How do you get a nanobody to hold a surface that is greasy in one spot and charged in the next? Our site mixed methionines, histidines and an arginine on β-strands with loops bearing leucine, proline and glutamate, so covering its nonpolar groups risked burying polar ones without a partner. It belonged to a PhnB protein from Rhodobacterales, annotated as a putative DNA-binding 3-demethylubiquinone-9 3-methyltransferase domain protein.

The target, possibly one domain of that protein, was: MSIHPYIHFQDGRCREAMAFYAEVLGGTDLMLSRYAELPESPEAWKGSDRIMHARMRVGDGMLMGADDAPGAAGEPQQSVSIMHAPRDAEAGRRIFDRLSEEGSIVVPYGPTSWSPGFGMLRDRFGTHWMLSTTPAAEPPAAEPSSDSVEEAEAHPT

The starting nanobody was: QVQLQESGGGLVQPGGSLRLSCAASGRISSEDPASWFRQAPGKEREFVAVAIGGGIRPFYADSVQGRFTVSRDDAKNTVYLQMNSLKPEDTAVYYCAIFPPQPGGVSAGYWGQGTQVTVSA

Computed backbone of the complex, before any changes:
Amino acid sequence: MSIHPYIHFQDGRCREAMAFYAEVLGGTDLMLSRYAELPESPEAWKGSDRIMHARMRVGDGMLMGADDAPGAAGEPQQSVSIMHAPRDAEAGRRIFDRLSEEGSIVVPYGPTSWSPGFGMLRDRFGTHWMLSTTPAAEPPAAEPSSDSVEEAEAHPT
Amino acid sequence: QVQLQESGGGLVQPGGSLRLSCAASGRISSEDPASWFRQAPGKEREFVAVAIGGGIRPFYADSVQGRFTVSRDDAKNTVYLQMNSLKPEDTAVYYCAIFPPQPGGVSAGYWGQGTQVTVSA
Repeated sequence: MSIHPYIHFQDGRCREAMAFYAEVLGGTDLMLSRYAELPESPEAWKGSDRIMHARMRVGDGMLMGADDAPGAAGEPQQSVSIMHAPRDAEAGRRIFDRLSEEGSIVVPYGPTSWSPGFGMLRDRFGTHWMLSTTPAAEPPAAEPSSDSVEEAEAHPT
Repeated sequence: QVQLQESGGGLVQPGGSLRLSCAASGRISSEDPASWFRQAPGKEREFVAVAIGGGIRPFYADSVQGRFTVSRDDAKNTVYLQMNSLKPEDTAVYYCAIFPPQPGGVSAGYWGQGTQVTVSA
């Protein structure tokens, strides 16, 4: 079994946010279901575009989300970040810059002692992101070398 | 396909309680909406409650708010309706339905056969 983020959006923004994440993160198979589509649903839900359930595939994972039911309000996200591990630092830069548009930066994107690219932000939908580029595994030596090859094979991330 | 079977109905006095169960014979996702409906004799079927899934609070018809609680046990593949403070107006056949998503929206769903609840004066 696995754990997947399920984002609760505020102010009916799930459709807009999930489409944005699909574009930025390269998500596929985006599916959206509206509260208004539920058979024999409450009259108050008719005509609403609020999203009851959204999901998409991102790499090997799943990103999901929803709006609150029509007429209901939720609470903003707090004390949690969604961690995303881009393929490399350049991809991470592009993703970070796109997610931070109209948002706020918590930790500027850049190299650290343990990641070639790390940053934290809160996007314009209120979602908290942590990007941490996975360090490349060191290749084994192709021929005699003074480089230390031994560490690369023990650190697959 | 999924088959749903309601149970737990019966005869109860006003003010009493009943717990309905809706057991599914096939896999259902914790994110699929699970609803309860009821139909009194000679009336249209009406919405009672829905467990929406995904951590979203359940939604209730005004006539049952505060008295009924919908819940689910995903490990047992079962949806429940706890009915407290029952009134004669709650007398009906109660149906559960589960609405898995499909391409283009929400499916017509799987429906149970119903269970009778009678609240006698």

Every structure and binding effect here was computed, and however believable, none was measured. Numbering ran sequentially along each chain, without an antibody scheme. A script chose the substitutions, and each design was compared with the baseline, the best design up to then. The starting nanobody had no reliable placement on the target.

The first design changed the binder's Phe99 to Ser in CDR3, and predicted affinity was lower. A large aromatic ring gave way to a small hydroxyl, but neither version was placed reliably, so contacts could not tell us why.

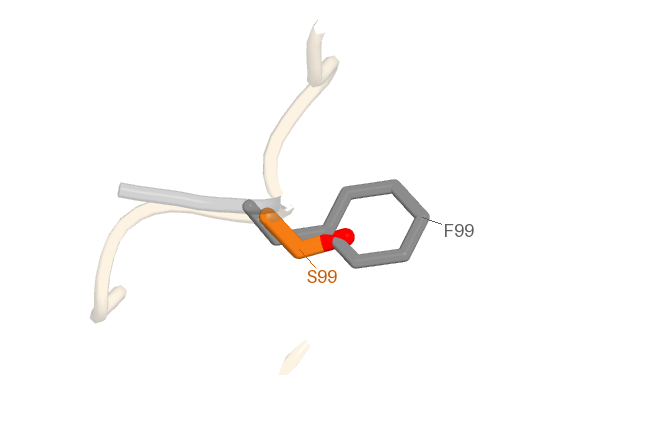
Phe99 to Ser, with the old binder overlaid on the new placement and no target residue near enough to draw; close-ups show old side chains in gray, new ones in orange and target residues in blue. In every panel, a dashed line is a polar contact in that particular model; a bond that most other predictions lack is treated as absent in the text.

Changing Glu31 to Lys in CDR1 and Gly55 to Val in CDR2 was predicted to diminish binding. One substitution reversed a charge and the other restricted a flexible backbone. With the placement still uncertain, neither could be singled out.

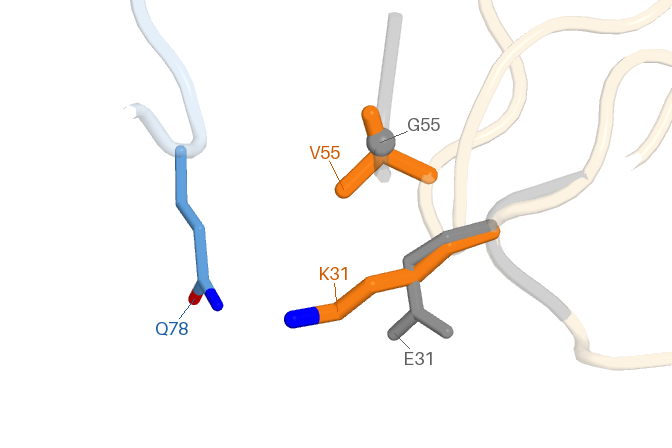
Glu31 to Lys and Gly55 to Val, with the old binder overlaid on the new placement and the target's Gln78 drawn.

Next came Pro103 to Asp, Gly104 to Asp and Gly109 to Ala, all in CDR3, which together were expected to hurt. The loop gained negative charge and lost two glycines, but there was no dependable interface to interpret.

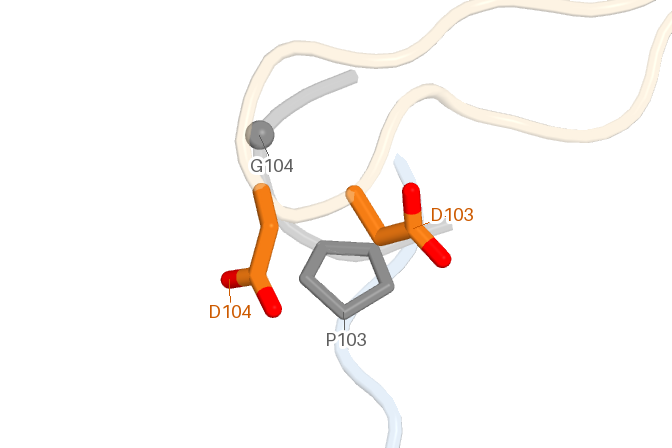
Pro103 to Asp and Gly104 to Asp, with the old binder overlaid on the new placement and no target residue near enough to draw.

With Ile52 to Met in CDR2, the nanobody was less likely to bind, by the model. The side chain stayed nonpolar while becoming longer and more flexible. Its contacts remained uncertain, and the starting sequence stayed the baseline.

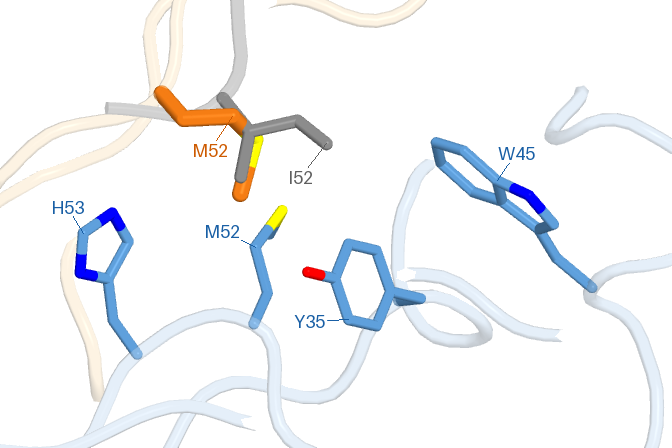
Ile52 to Met, shown with the target's Tyr35, Trp45, Met52 and His53.

Gly53 to Pro in CDR2, together with Gly104 to Asp in CDR3, was predicted to boost binding. We now had a placement we could read: the binder's Pro53 rested against the target's His53, while Asp104 only grazed the target's Arg15. Proline offers a nonpolar ring and restricts the backbone, so it may have steadied CDR2 against the strands, although it was never tested alone. Both substitutions were carried into the new baseline.

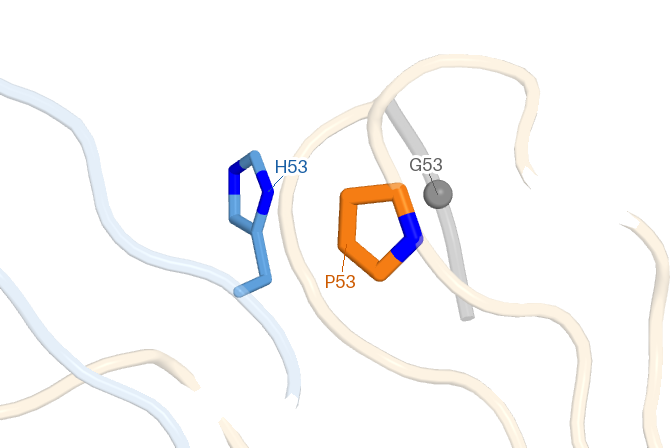
Gly53 to Pro, with the old binder overlaid on the new placement and the target's His53 drawn.

On that baseline, changing Gln102 to Phe in CDR3 made predicted affinity much lower. The glutamine's backbone had been hydrogen-bonded to the backbone of the target's Leu32, and with phenylalanine the nanobody lost its reliable placement. Phenylalanine has the same backbone groups, so perhaps this loop arrangement could not accommodate the ring.

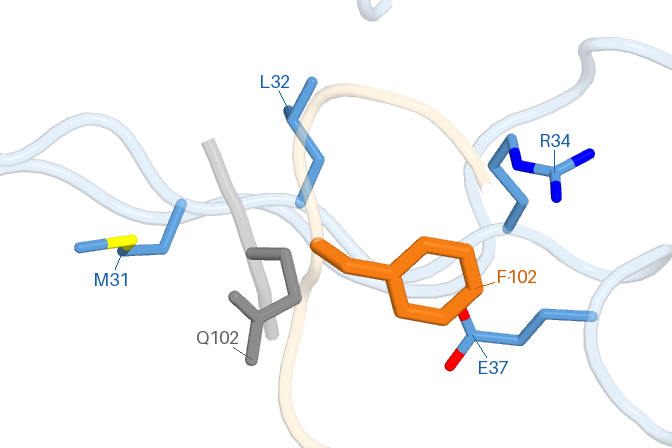
Gln102 to Phe, with the variant overlaid on the earlier placement beside the target's Met31, Leu32, Arg34 and Glu37.

The design carrying Ile52 to Leu was predicted to bind far more weakly. The binder's isoleucine had leaned on the target's Met52, whereas the leucine version could not be positioned with confidence. These side chains differ only in where they branch, which suggested that the fit was sensitive to shape.

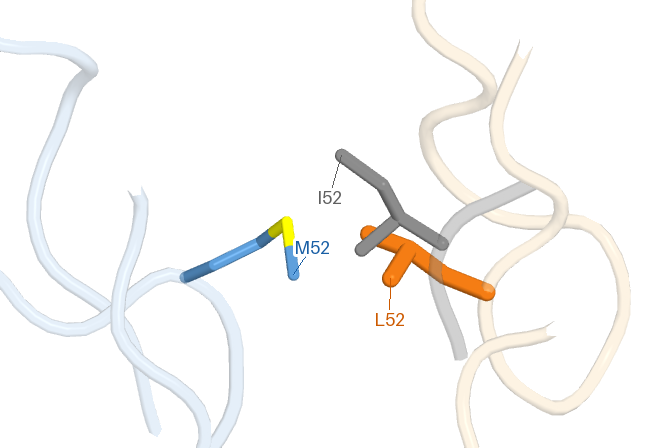
Ile52 to Leu, shown with the target's Met52.

Phe99 to Asn, Gln102 to Glu and Ser107 to Asn, all in CDR3, were expected to hurt considerably. In the baseline, the binder's Phe99 had covered the target's Leu38 and Pro39, Gln102 had made its backbone bond, and Ser107 had brushed the target's Glu37. The variant had no trustworthy placement. Putting an amide on a nonpolar patch was a plausible cost, as was adding an acid near a glutamate.

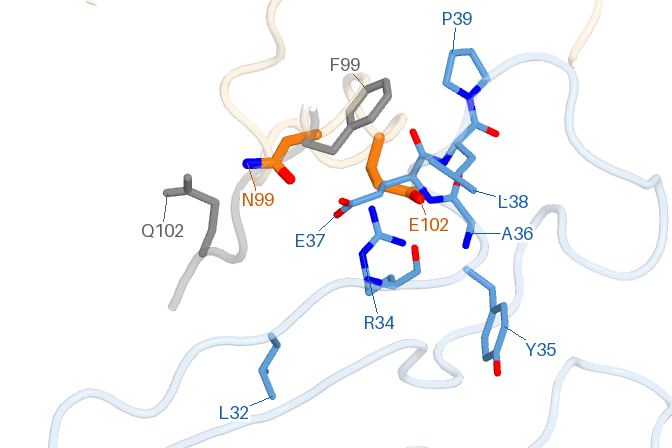
Gln102 to Glu and Phe99 to Asn, with the variant overlaid on the earlier placement beside the target's Leu32, Arg34, Tyr35, Ala36, Glu37, Leu38 and Pro39.

Combining Phe59 to Leu in CDR2 with Phe99 to Gly left the nanobody much less likely to bind, by the model. The binder's Phe59 had nestled against the target's Tyr35, Trp45 and Ala69, and Phe99 against Leu38 and Pro39. The placement became uncertain, probably because so much nonpolar surface had gone, though we could not divide the loss between the two rings.

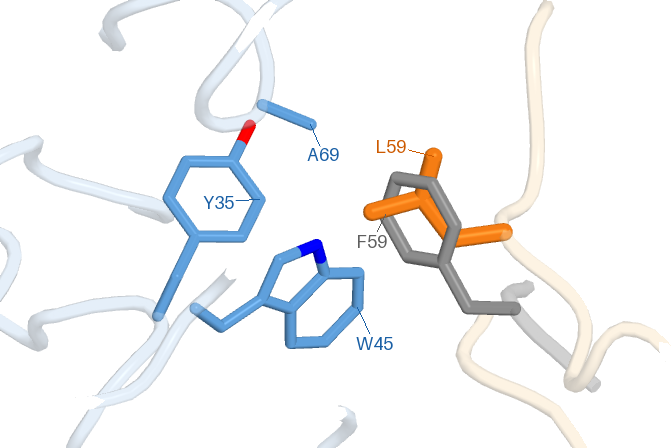
Phe59 to Leu, shown with the target's Tyr35, Trp45 and Ala69.

Then came Pro33 to Val in CDR1, with Gln102 to Phe and Pro103 to Asp in CDR3, and predicted affinity was higher. The binder's Val33 kept the proline's contact with the target's Met52 and also reached Leu38. Phe102 gave up the backbone bond to the target's Leu32, hydrogen-bonded through its backbone to Ser33, and lay against Ser33, Glu37, Leu38 and Met52. Asp103 touched the target's Met31, as the proline had.

Elsewhere, the binder's Glu31 gained a hydrogen bond to the target's His53, and framework residues Phe37 and Trp111 met the target's Glu40, while some contacts with its Leu32, Leu38 and Pro39 were lost. Phe102 alone had been predicted to do considerable harm, so removing one or both prolines may have let the loops settle around it. All three substitutions entered the baseline.

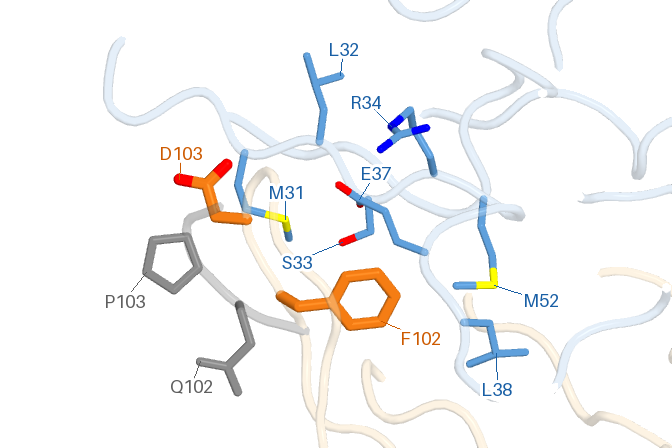
Gln102 to Phe and Pro103 to Asp, with the old binder overlaid on the new placement beside the target's Met31, Leu32, Ser33, Arg34, Glu37, Leu38 and Met52.

Ile52 to Leu was tried on this baseline, and the design was predicted to bind more tightly. Here the isoleucine had touched the target's Tyr35, and leucine bridged Tyr35 and Met52. The binder's Phe102 also picked up the target's Met31, Leu32 and His53, although its hydrogen bond to Ser33 went, as did Asp103's contact with Met31. The same substitution had thus given opposite predictions, presumably because the neighboring changes had reshaped the space around it. Leucine was carried forward.

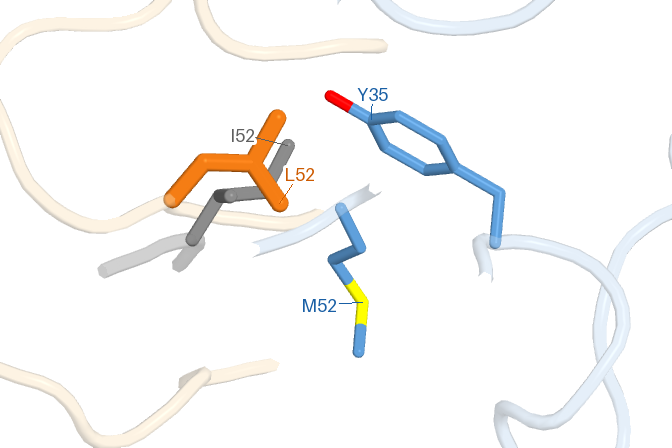
Ile52 to Leu, shown with the target's Tyr35 and Met52.

Phe99 to Ile with Pro101 to Leu, both in CDR3, was predicted to diminish binding sharply. Ile99 still touched the target's Leu38 and Pro39. Leu101 lay against the target's Ser33, Met52 and His53, but lacked the proline's backbone hydrogen bond to Ser33. Farther off, the binder's Ile56 left the target's His8, Phe102 left Ala54, and Phe59 traded Ala69 for Pro42. Staying nonpolar was apparently not enough, and either the proline's rigidity or the aromatic ring's breadth may have mattered.

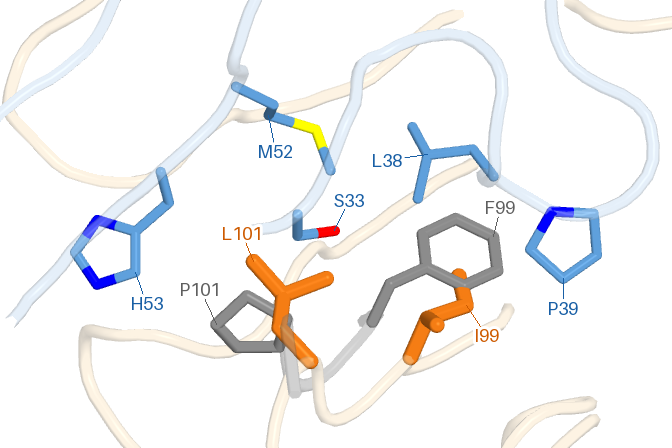
Pro101 to Leu and Phe99 to Ile, shown with the target's Ser33, Leu38, Pro39, Met52 and His53.

Changing Glu31 to Asp was expected to hurt. Like glutamate, aspartate hydrogen-bonded to the target's His53 and formed a salt bridge with Arg55, but it no longer lay along the arginine. The binder's Pro101 also lost the target's His53, Ile56 lost His8, and Phe59 again swapped Ala69 for Pro42. With one methylene fewer, the acid may have kept its partners only by pulling the nanobody out of position.

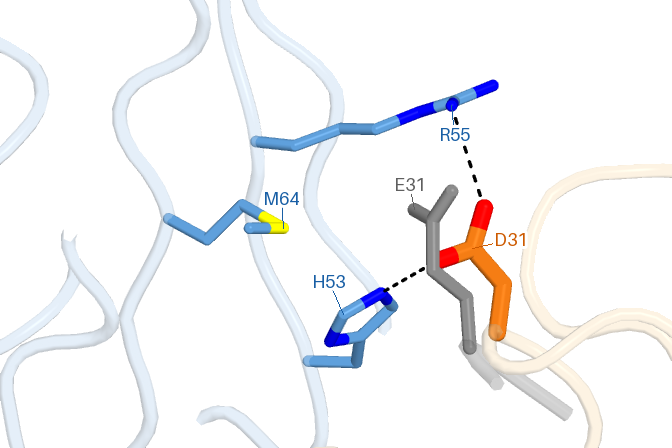
Glu31 to Asp, shown with the target's His53, Arg55 and Met64.

For Glu31 to Lys with Phe99 to Leu, predicted affinity was far lower. No reliable placement remained in which to find the glutamate's bonds to the target's His53 and Arg55, or the ring's contacts with Leu38 and Pro39. Lysine would be expected to repel the arginine, but the smaller side chain at the binder's position 99 could also have contributed.

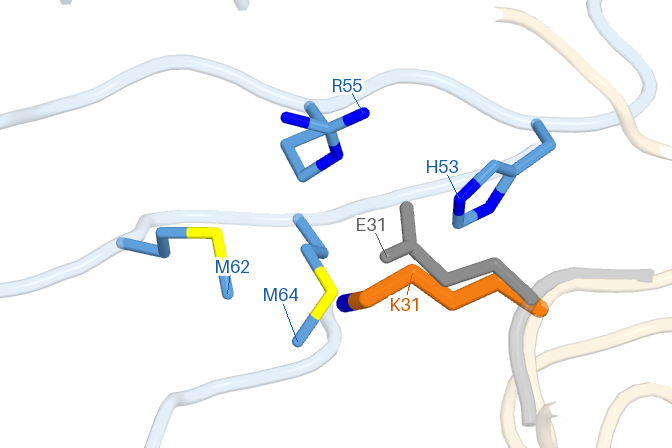
Glu31 to Lys, with the variant overlaid on the earlier placement beside the target's His53, Arg55, Met62 and Met64.

A design with Glu31 to Asp, Leu52 to Ile and Phe102 to Ile was predicted to bind much more weakly. Asp31 kept the salt bridge to the target's Arg55 but lost His53, and Ile52 kept the target's Met52 but lost Tyr35. Phe102 had spread across the target's Met31, Leu32, Ser33, His53, Ala54 and Arg55, whereas isoleucine merely skimmed Leu32. That was the most visible loss, though the other two residues had each been disfavored in single comparisons.

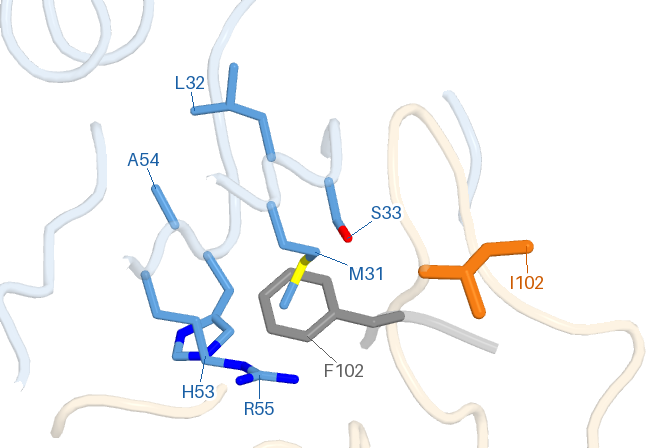
Phe102 to Ile, shown with the target's Met31, Leu32, Ser33, His53, Ala54 and Arg55.

The best design overall therefore carried Pro33 to Val, Ile52 to Leu, Gly53 to Pro, Gln102 to Phe, Pro103 to Asp and Gly104 to Asp. It was far more likely to bind than the start, by the model, although confidence in its interface was only moderate.

Its sequence was: QVQLQESGGGLVQPGGSLRLSCAASGRISSEDVASWFRQAPGKEREFVAVALPGGIRPFYADSVQGRFTVSRDDAKNTVYLQMNSLKPEDTAVYYCAIFPPFDDGVSAGYWGQGTQVTVSA

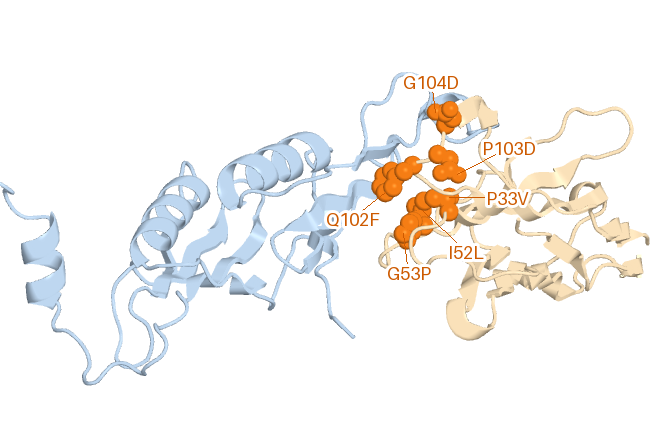
The whole final complex, with the target in pale blue, the binder in pale orange and side chains that differ from the start as orange spheres.

So what did this target want? The predictions favored broad nonpolar coverage, with the binder's Phe99 over the target's Leu38 and Pro39, Phe59 against Trp45 and Ala69, and Phe102 across the strands around Met31 and His53. They favored Val33 and Leu52 of the binder around the target's Met52, and prolines at binder positions 53 and 101 beside the target's His53, though most of these were only tested alongside other changes. At binder position 31 they favored an acid with glutamate's reach, to engage the target's His53 and Arg55. The framework's Arg45 supplied another modelled salt bridge, to the target's Glu40, but was never varied.

The predictions argued against shortening the acid at binder position 31 or reversing its charge, and against designs that replaced those phenylalanines with smaller side chains. They also warned against judging a substitution apart from its neighbors, since the binder's Leu52 and Phe102 were favored only once Val33 and Asp103 were present too.